# Tuning a nanobody against a glycosyltransferase-like domain

The target, a glycosyltransferase subfamily 4-like N-terminal domain-containing protein from Bacteroidota: MNILITNIIIDNNSGTEMYVIELAIELKKRGHSVEVFTLNIGKSADLLRSHDINIVNRLKSLKKKPDIIHAHHNIVTALAANYFRNTPIVFFCT

The starting nanobody: EVQLQASGGGFVQPGGSLRLSCAASGAISSSASGGWFRQAPGKEREFVSAIDRPGRETHYYADSVKGRFTISRDNSKNTVYLQMNSLRAEDTATYYCAWAVDLGRGRYKIYWGQGTQVTVSS

Computed backbone of the complex, before any changes:
Amino acid sequence: MNILITNIIIDNNSGTEMYVIELAIELKKRGHSVEVFTLNIGKSADLLRSHDINIVNRLKSLKKKPDIIHAHHNIVTALAANYFRNTPIVFFCT
Amino acid sequence: EVQLQASGGGFVQPGGSLRLSCAASGAISSSASGGWFRQAPGKEREFVSAIDRPGRETHYYADSVKGRFTISRDNSKNTVYLQMNSLRAEDTATYYCAWAVDLGRGRYKIYWGQGTQVTVSS
Repeated sequence: MNILITNIIIDNNSGTEMYVIELAIELKKRGHSVEVFTLNIGKSADLLRSHDINIVNRLKSLKKKPDIIHAHHNIVTALAANYFRNTPIVFFCT
Repeated sequence: EVQLQASGGGFVQPGGSLRLSCAASGAISSSASGGWFRQAPGKEREFVSAIDRPGRETHYYADSVKGRFTISRDNSKNTVYLQMNSLRAEDTATYYCAWAVDLGRGRYKIYWGQGTQVTVSS
């Protein structure tokens, strides 16, 4: 399954950022194709890249069309939802 | 139809300050998230700042503006603001505001302002 995870920034070790990183790694371990879309790529992205998880700050840079979006309710989710109009969205509980 | 009006741009010297405003026509929603993006000539639109919906008021900034720009909102006026201090030549761009509205069932609507020009030059 092609999974897109969105988070507004990936910059430091905040609780939400670490949750996103850990989820991405676990989903890849389970055999999914995982990419991350963020509006600001910072040092925490190195952990994603060390697990061969693509992280982008532009939707046109994604390598695959997602089957599902794992998202928060915020502006980054709205950008992804309008770009992938037919892709279902699952929301994080925070 | 909801329309956004971005204002407050102008010409300013390096080190100066400007305050941008983005007012929505009508009652856009107290649950909407606001943001600011910018586009310089020949470059792609880039993220500047965002503020979550009320009750989850987390403020986000691009690394290039942290410590200089402050986002805020006034829900009674359906307005998001960007206070820009210590302006630099590289901040020169057209600034676009956005409101993101959750329509339910995984559907979102994003509204864009028409832009306001910020020019930082000696």

All structures and outcomes here are computed predictions, not measurements. Numbering runs sequentially along each chain rather than following an antibody scheme, and swaps always refer to the binder.

The binder's CDR3 lies against a largely hydrophobic target patch: helical residues Asn74, Ile75, Thr77, Ala78, Leu79 and Ala81, plus strand residues Ile89 and Phe91. In the framework, Phe37, Phe47 and Tyr60 together cover target Ile8, Ile9, Leu39 and Leu79. Salt bridges link binder Glu44 to target Arg58 and Lys60, and binder Lys66 to target Asp11.

## CDR1 and CDR3 along the target helix

The starting design is the current lead, and the first variant is R53G/Y108M/I110S. Binder Arg53 has no steady contact, Tyr108 spans the patch and hydrogen-bonds to target His73, and Ile110 rests on target Leu79. The variant comes out far behind in the prediction. No reliable bound arrangement emerges, so the responsible swap cannot be identified.

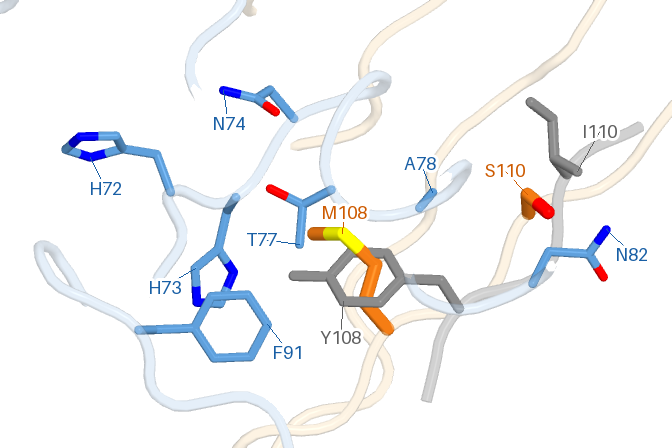
Y108M and I110S, with old side chains gray, new ones orange, and target residues including His73, Ala78 and Phe91 blue. Here and below, any dashes link polar atoms that lie close in one sampled model; some don't hold up in repeat predictions, and the text doesn't count them.

In G35A/V101D/D102Y/K109A, binder Gly35 originally grazes target Ile75, Asp102 hydrogen-bonds to target His73, and the other two lack steady contacts. Predicted binding is improved, making this the current lead. Ala35 and binder Ser33 now sit against target Ile75, and binder Asp52 engages target His73 and the Asn74 backbone, while Tyr102 gives up the old hydrogen bond. The added methyl may fill a small gap, though no swap is isolated.

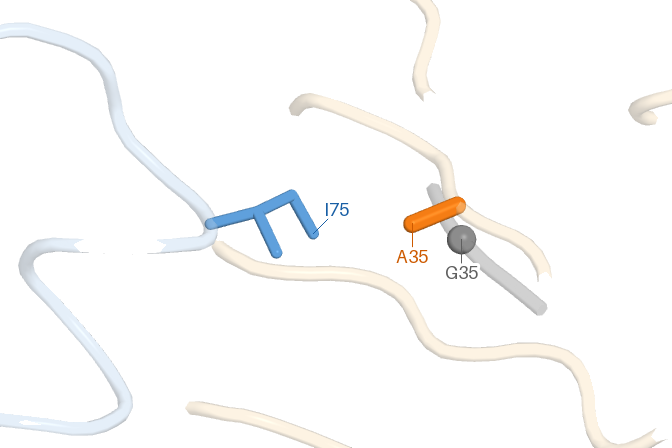
G35A beside target Ile75.

Next comes S33P/A35P/G106A/Y108N. Binder Ser33 hydrogen-bonds to target Asn74 and, like Ala35, contacts target Ile75; Gly106 skims target Ile89, and Tyr108 covers the patch. Predicted binding is much weaker, with no dependable docking. Prolines remove backbone hydrogen-bond donors and asparagine offers little hydrophobic surface, so either could contribute.

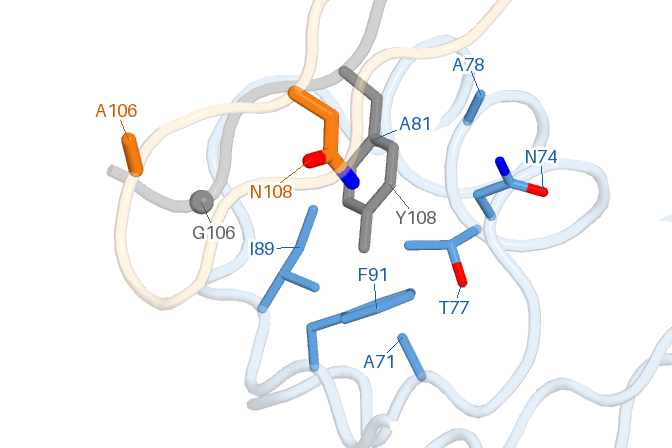
Y108N and G106A with target Thr77, Ala78, Ile89 and Phe91.

G34V/A35G/Y102D/R107Y reverses two earlier swaps. Binder Ala35 contacts target Ile75, Gly34 and Tyr102 brush target Ile75 and Asn74 respectively, and Arg107 has no regular partner. The modelled interaction gets weaker. Asp102 regains its bond to target His73, but binder positions 35 and 37 loosen from Ile75, suggesting that this bond cannot offset the other changes.

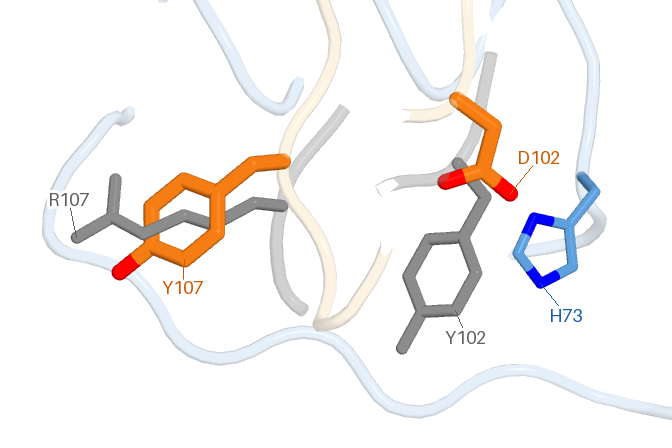
Y102D and R107Y, shown with target His73.

G34S/A35V enlarges both binder Gly34, at the fringe of target Ile75, and Ala35, directly against it. The pair is predicted to destabilize the complex. Val35 keeps the contact, but binder Phe37 loses Ile75, and binder Ser33 and Asp52 lose their hydrogen bonds to target Asn74. Extra bulk here may displace the neighbours.

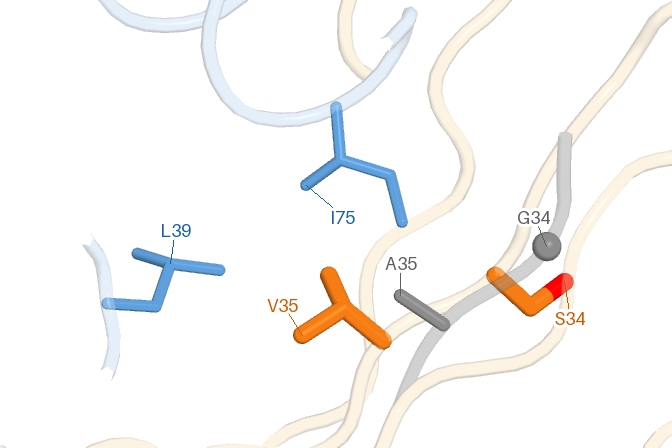
A35V and G34S near target Leu39 and Ile75.

Y102G/G106R/I110Y replaces binder Tyr102 and Gly106, in marginal contact with target Asn74 and Ile89, and Ile110, which lies on target Ala78 and Leu79. Predicted binding is sharply reduced. The binder cannot be placed with confidence, so crowding at the helix or a floppier CDR3 is only a guess.

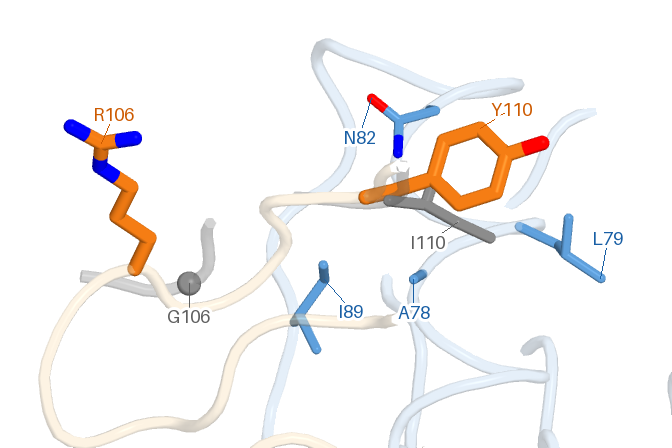
I110Y and G106R laid onto the earlier design's pose, with target Ala78, Leu79, Asn82 and Ile89.

With R53G/Y108M, the outgoing residues are binder Arg53, now against target Phe91, and Tyr108, which reaches from target Asn74 to Ile89. This variant comes out ahead in the prediction and becomes the current lead. Met108 keeps the helix contacts and takes up Phe91. Binder Asp52 shifts its hydrogen bond to target His73, and the binder Ala100 backbone bonds to target Asn74. Flexible methionine may fit the patch more closely, although removing the arginine could also matter.

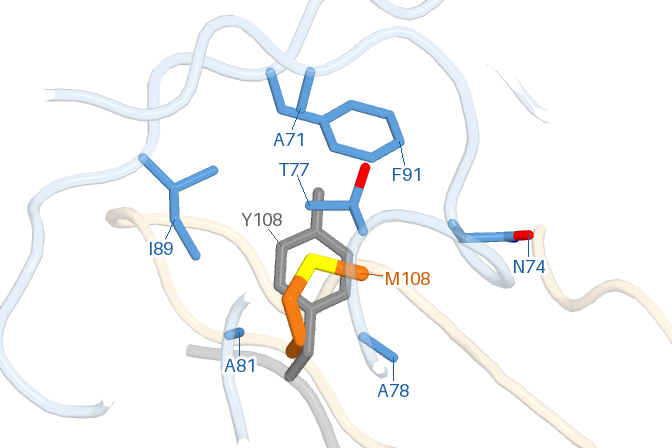
Y108M among target Asn74, Thr77, Ala78, Ala81, Ile89 and Phe91.

S31T/I110S alters binder Ser31, whose backbone hydrogen-bonds to target Asn74, and Ile110, which leans on target Ala78. Predicted binding is essentially unchanged, and the current lead stays. Thr31 retains the bond, Ser110 only skims Ala78, and the binder Tyr102 backbone gains a bond to Asn74. The isoleucine seems dispensable in this background.

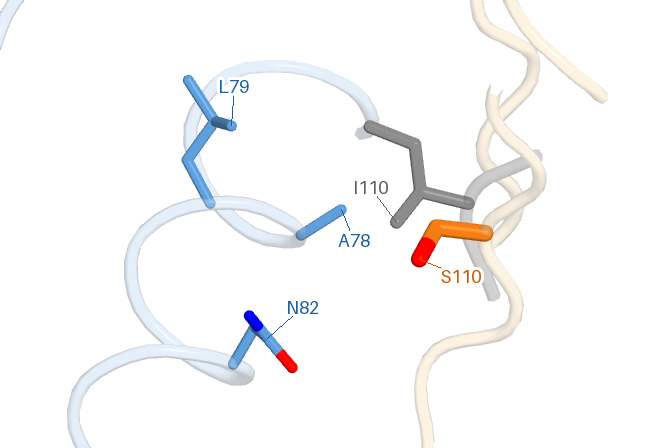
I110S next to target Ala78, Leu79 and Asn82.

## The loops around target Asn74 and Phe91

S31N/Y102F/G106F/A109S changes binder Ser31 again, along with Tyr102, now on target Phe91, and Gly106 and Ala109, which graze target Ile89 and Ala78. The modelled interaction gets far weaker. The swapped positions keep their contacts, so those offer no explanation. Elsewhere, binder Ala35 and Phe37 lose target Ile75 and binder Phe47 loses target Ile8, hinting at a shift in how the nanobody sits.

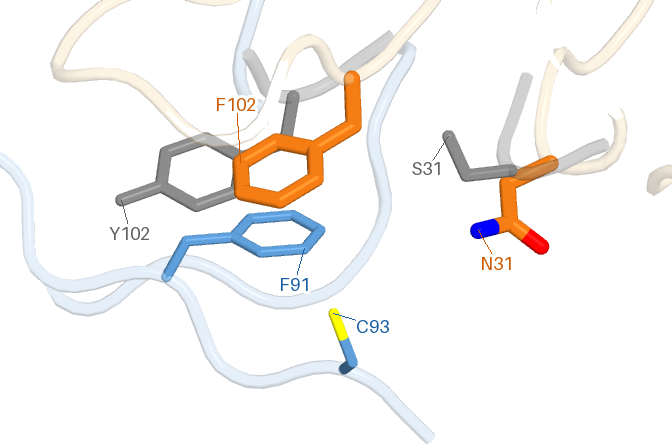
Y102F and S31N with target Phe91 and Cys93.

S31H/G106W/M108A combines swaps at binder Ser31 and Gly106, by target Asn74 and Ile89, with shortening of the patch-covering Met108. It falls behind in the prediction. Ala108 reaches only target Thr77 and Ala78, His31 loses the backbone bond, and Trp106 adds no firm contact. Lost hydrophobic coverage is a plausible cause, especially as binder Phe37 also leaves target Ile75 and Leu79.

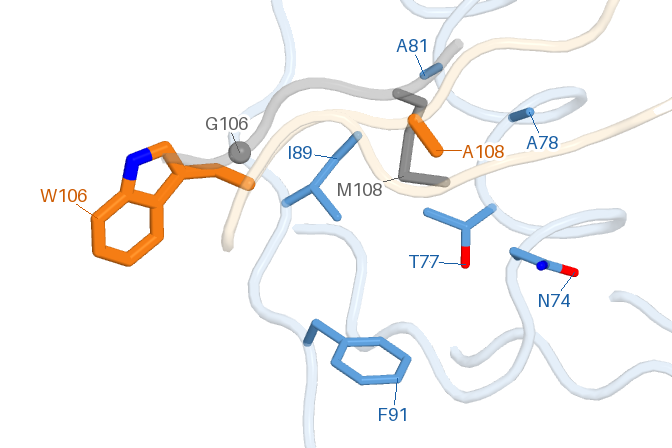
M108A and G106W with target Thr77, Ala78, Ala81, Ile89 and Phe91.

In G34S/D52Y/Y102T/G106T, binder Asp52 starts out bonded to target His73 and Tyr102 against target Phe91, while both glycines make only glancing contact. Predicted binding is reduced. Tyr52 nonetheless contacts target Ile8 and His73 and hydrogen-bonds to target Asn74 and Ile75, whereas Thr102 loses Phe91. A richer network at one position apparently does not outweigh the costs of the whole set.

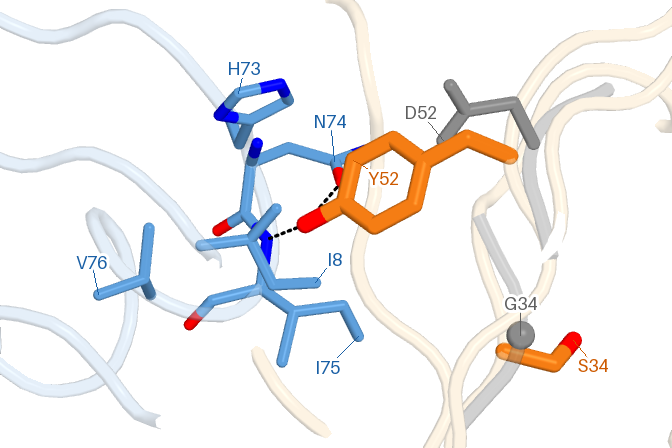
D52Y and G34S near target Ile8, His73, Asn74 and Ile75.

S31N/M108L replaces binder Ser31, bonded to target Asn74, and Met108, which stretches across the helix to target Phe91. The prediction puts it far behind. Leu108 misses target Ala81, Asn31 loses the backbone bond, and binder Ala35 and Phe37 come off target Ile75. Branched leucine may fit less well than methionine, but Asn31 appears in an earlier large loss and is equally suspect.

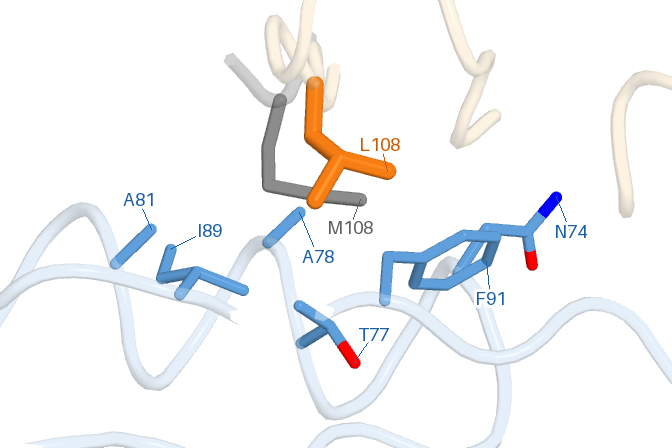
M108L with target Asn74, Thr77, Ala78, Ala81 and Phe91.

D101N/Y102I removes the charge of binder Asp101, which brushes target Asn74, and the ring of Tyr102, on target Phe91. Predicted binding is weaker. Ile102 contacts both target residues, but Asn101 has no steady partner and binder Trp112 loses target Leu79. The charge or the ring may help position CDR3.

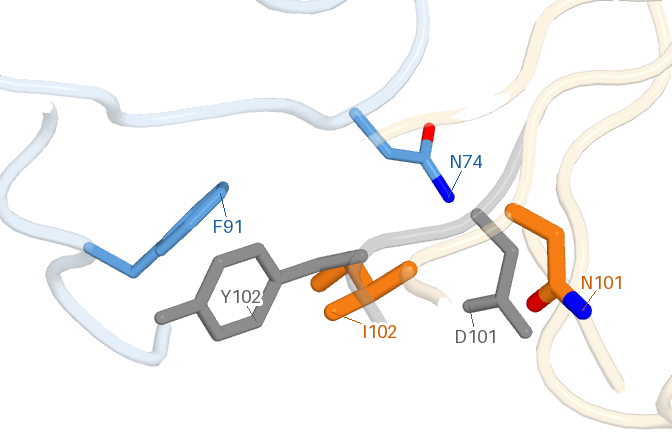
Y102I and D101N beside target Asn74 and Phe91.

S33V/D52E/G106I involves binder Ser33 and Asp52, hydrogen-bonded to target Asn74 and His73, and Gly106 at the edge of target Ile89. It is predicted to destabilize the complex severely, leaving no trustworthy pose. Valine lacks the hydroxyl, glutamate lengthens the acid's reach, and isoleucine restricts the backbone; any of these might be responsible.

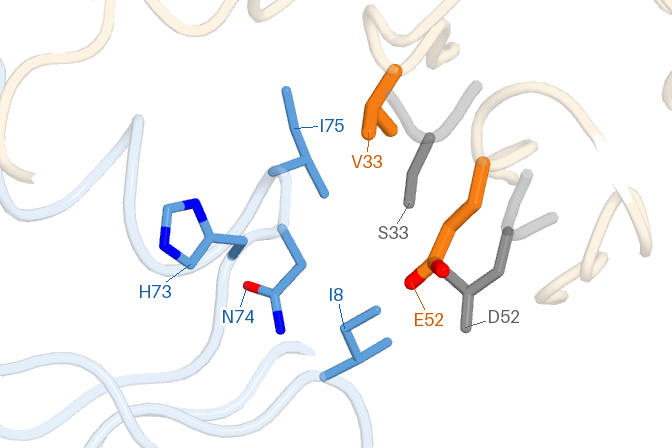
S33V and D52E with target Ile8, His73, Asn74 and Ile75.

G34I/D101V/Y102W puts hydrophobic residues in place of binder Gly34 and Asp101, lightly touching target Ile75 and Asn74, and Tyr102, against target Phe91. The modelled interaction weakens. Trp102 merely grazes target Ile89, binder Met108 loses target Ala81 and Phe91, and binder Ala100 loses its backbone bond. The larger ring may unsettle the loop, though the other swaps could too.

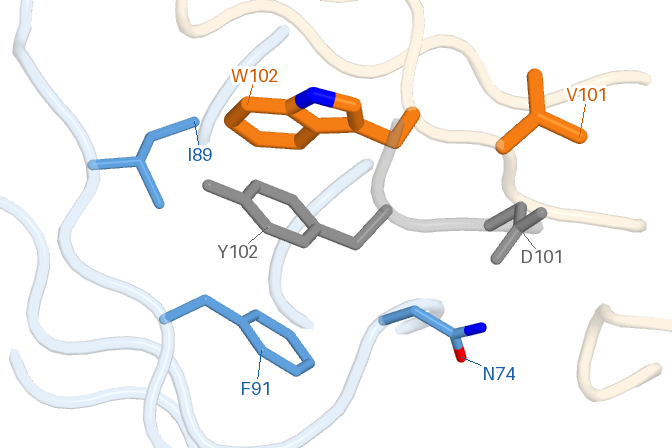
Y102W and D101V near target Asn74, Ile89 and Phe91.

## The surface facing target His73 and Ile75

G34P/A35S/I110S changes binder Gly34 and Ala35, in faint and close contact with target Ile75, and Ile110, on target Ala78. Predicted binding is stronger, and this becomes the current lead. Pro34 has no steady contact and both serines touch only lightly, but binder Ser33 settles against target Asn74 and binder Asp52 bonds to its backbone. The benefit may be indirect, perhaps through proline shaping CDR1. This lead also contains every swap from the first variant, a sign of how much the background matters.

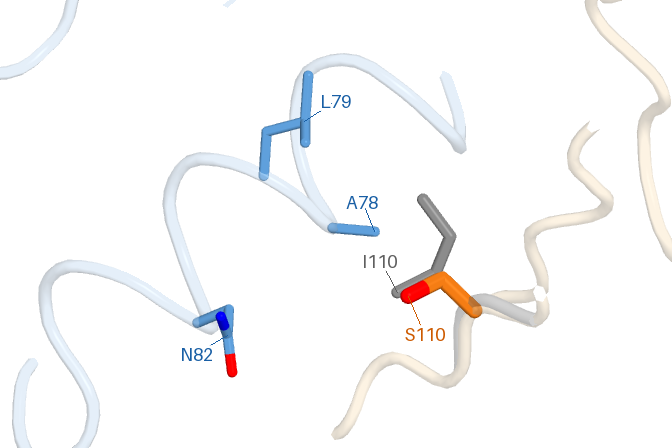
I110S with target Ala78, Leu79 and Asn82.

In D52K/D101Y/Y102F, binder Asp52 initially contacts target His73 and bonds to the Asn74 backbone, Asp101 skims Asn74, and Tyr102 meets target Phe91. Predicted binding drops steeply. Phe102 keeps its partner, but Lys52 bonds to the backbone of target Thr94 instead, and binder Pro54 loses its contact there. The longer, oppositely charged side chain may disrupt the arrangement around Asn74.

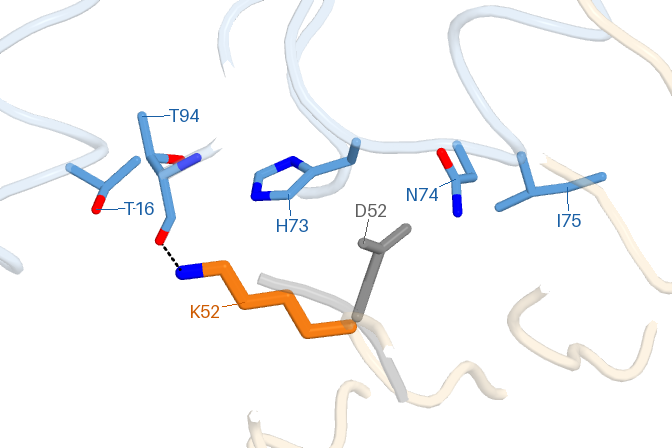
D52K among target His73, Asn74, Ile75 and Thr94.

A50M/A98F/A100N/D101H enlarges binder Ala50, Ala98 and Asp101, which graze target Ile8, Ile75 and Asn74, and Ala100, which nestles against Asn74 and Ile75. The variant comes out far behind in the prediction, without a credible bound pose. The alanines may occupy spaces too tight for these replacements.

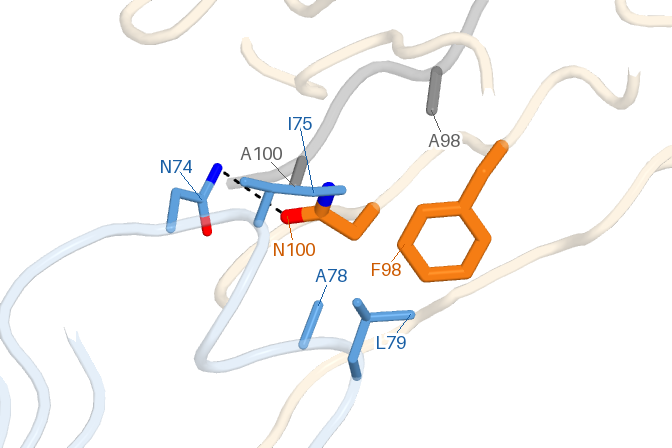
A100N and A98F with target Asn74, Ile75, Ala78 and Leu79.

## What this target wants from a binder

The best design is G34P/A35S/I110S on top of the two earlier improvements, or G34P/G35S/R53G/V101D/D102Y/Y108M/K109A/I110S relative to the start. Its predicted binding is far stronger than the starting design's, and its interface is modelled with confidence.

Its sequence: EVQLQASGGGFVQPGGSLRLSCAASGAISSSASPSWFRQAPGKEREFVSAIDGPGRETHYYADSVKGRFTISRDNSKNTVYLQMNSLRAEDTATYYCAWADYLGRGRMASYWGQGTQVTVSS

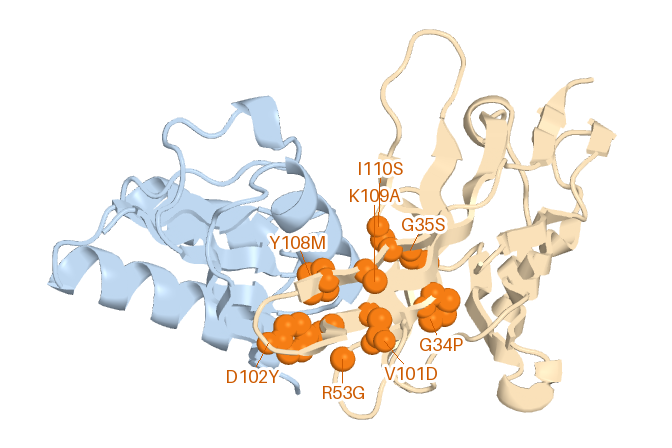
The whole final complex, with the target pale blue, the binder pale orange, and side chains that differ from the start as orange spheres.

The predictions favor a binder that covers the hydrophobic patch while hydrogen-bonding to target Asn74. Binder Ser33 and Asp52 supply short polar side chains for that bonding, and Ser31 and Ala100 contribute their backbones. A flexible hydrophobic Met108 spans the helix and joins Tyr102 on target Phe91.

The framework supplies aromatic contacts through Phe37, Phe47, Tyr60 and Trp112, salt bridges through Glu44 and Lys66, and hydrogen bonding from Asp63 to target Asn40. These positions are never swapped, so their importance is inferred, but binder Phe37 leaving target Ile75 recurs in variants with weaker predicted binding.

The predictions also favor keeping binder positions 35, 50, 98 and 100 small and retaining Gly106. Variants that replace Ser33, Asp52 or Tyr102, put asparagine or histidine at 31, or shorten the side chain at 108 to leucine, asparagine or alanine all fall behind. Every variant combines several swaps, so these preferences are best treated as patterns that depend on the surrounding sequence.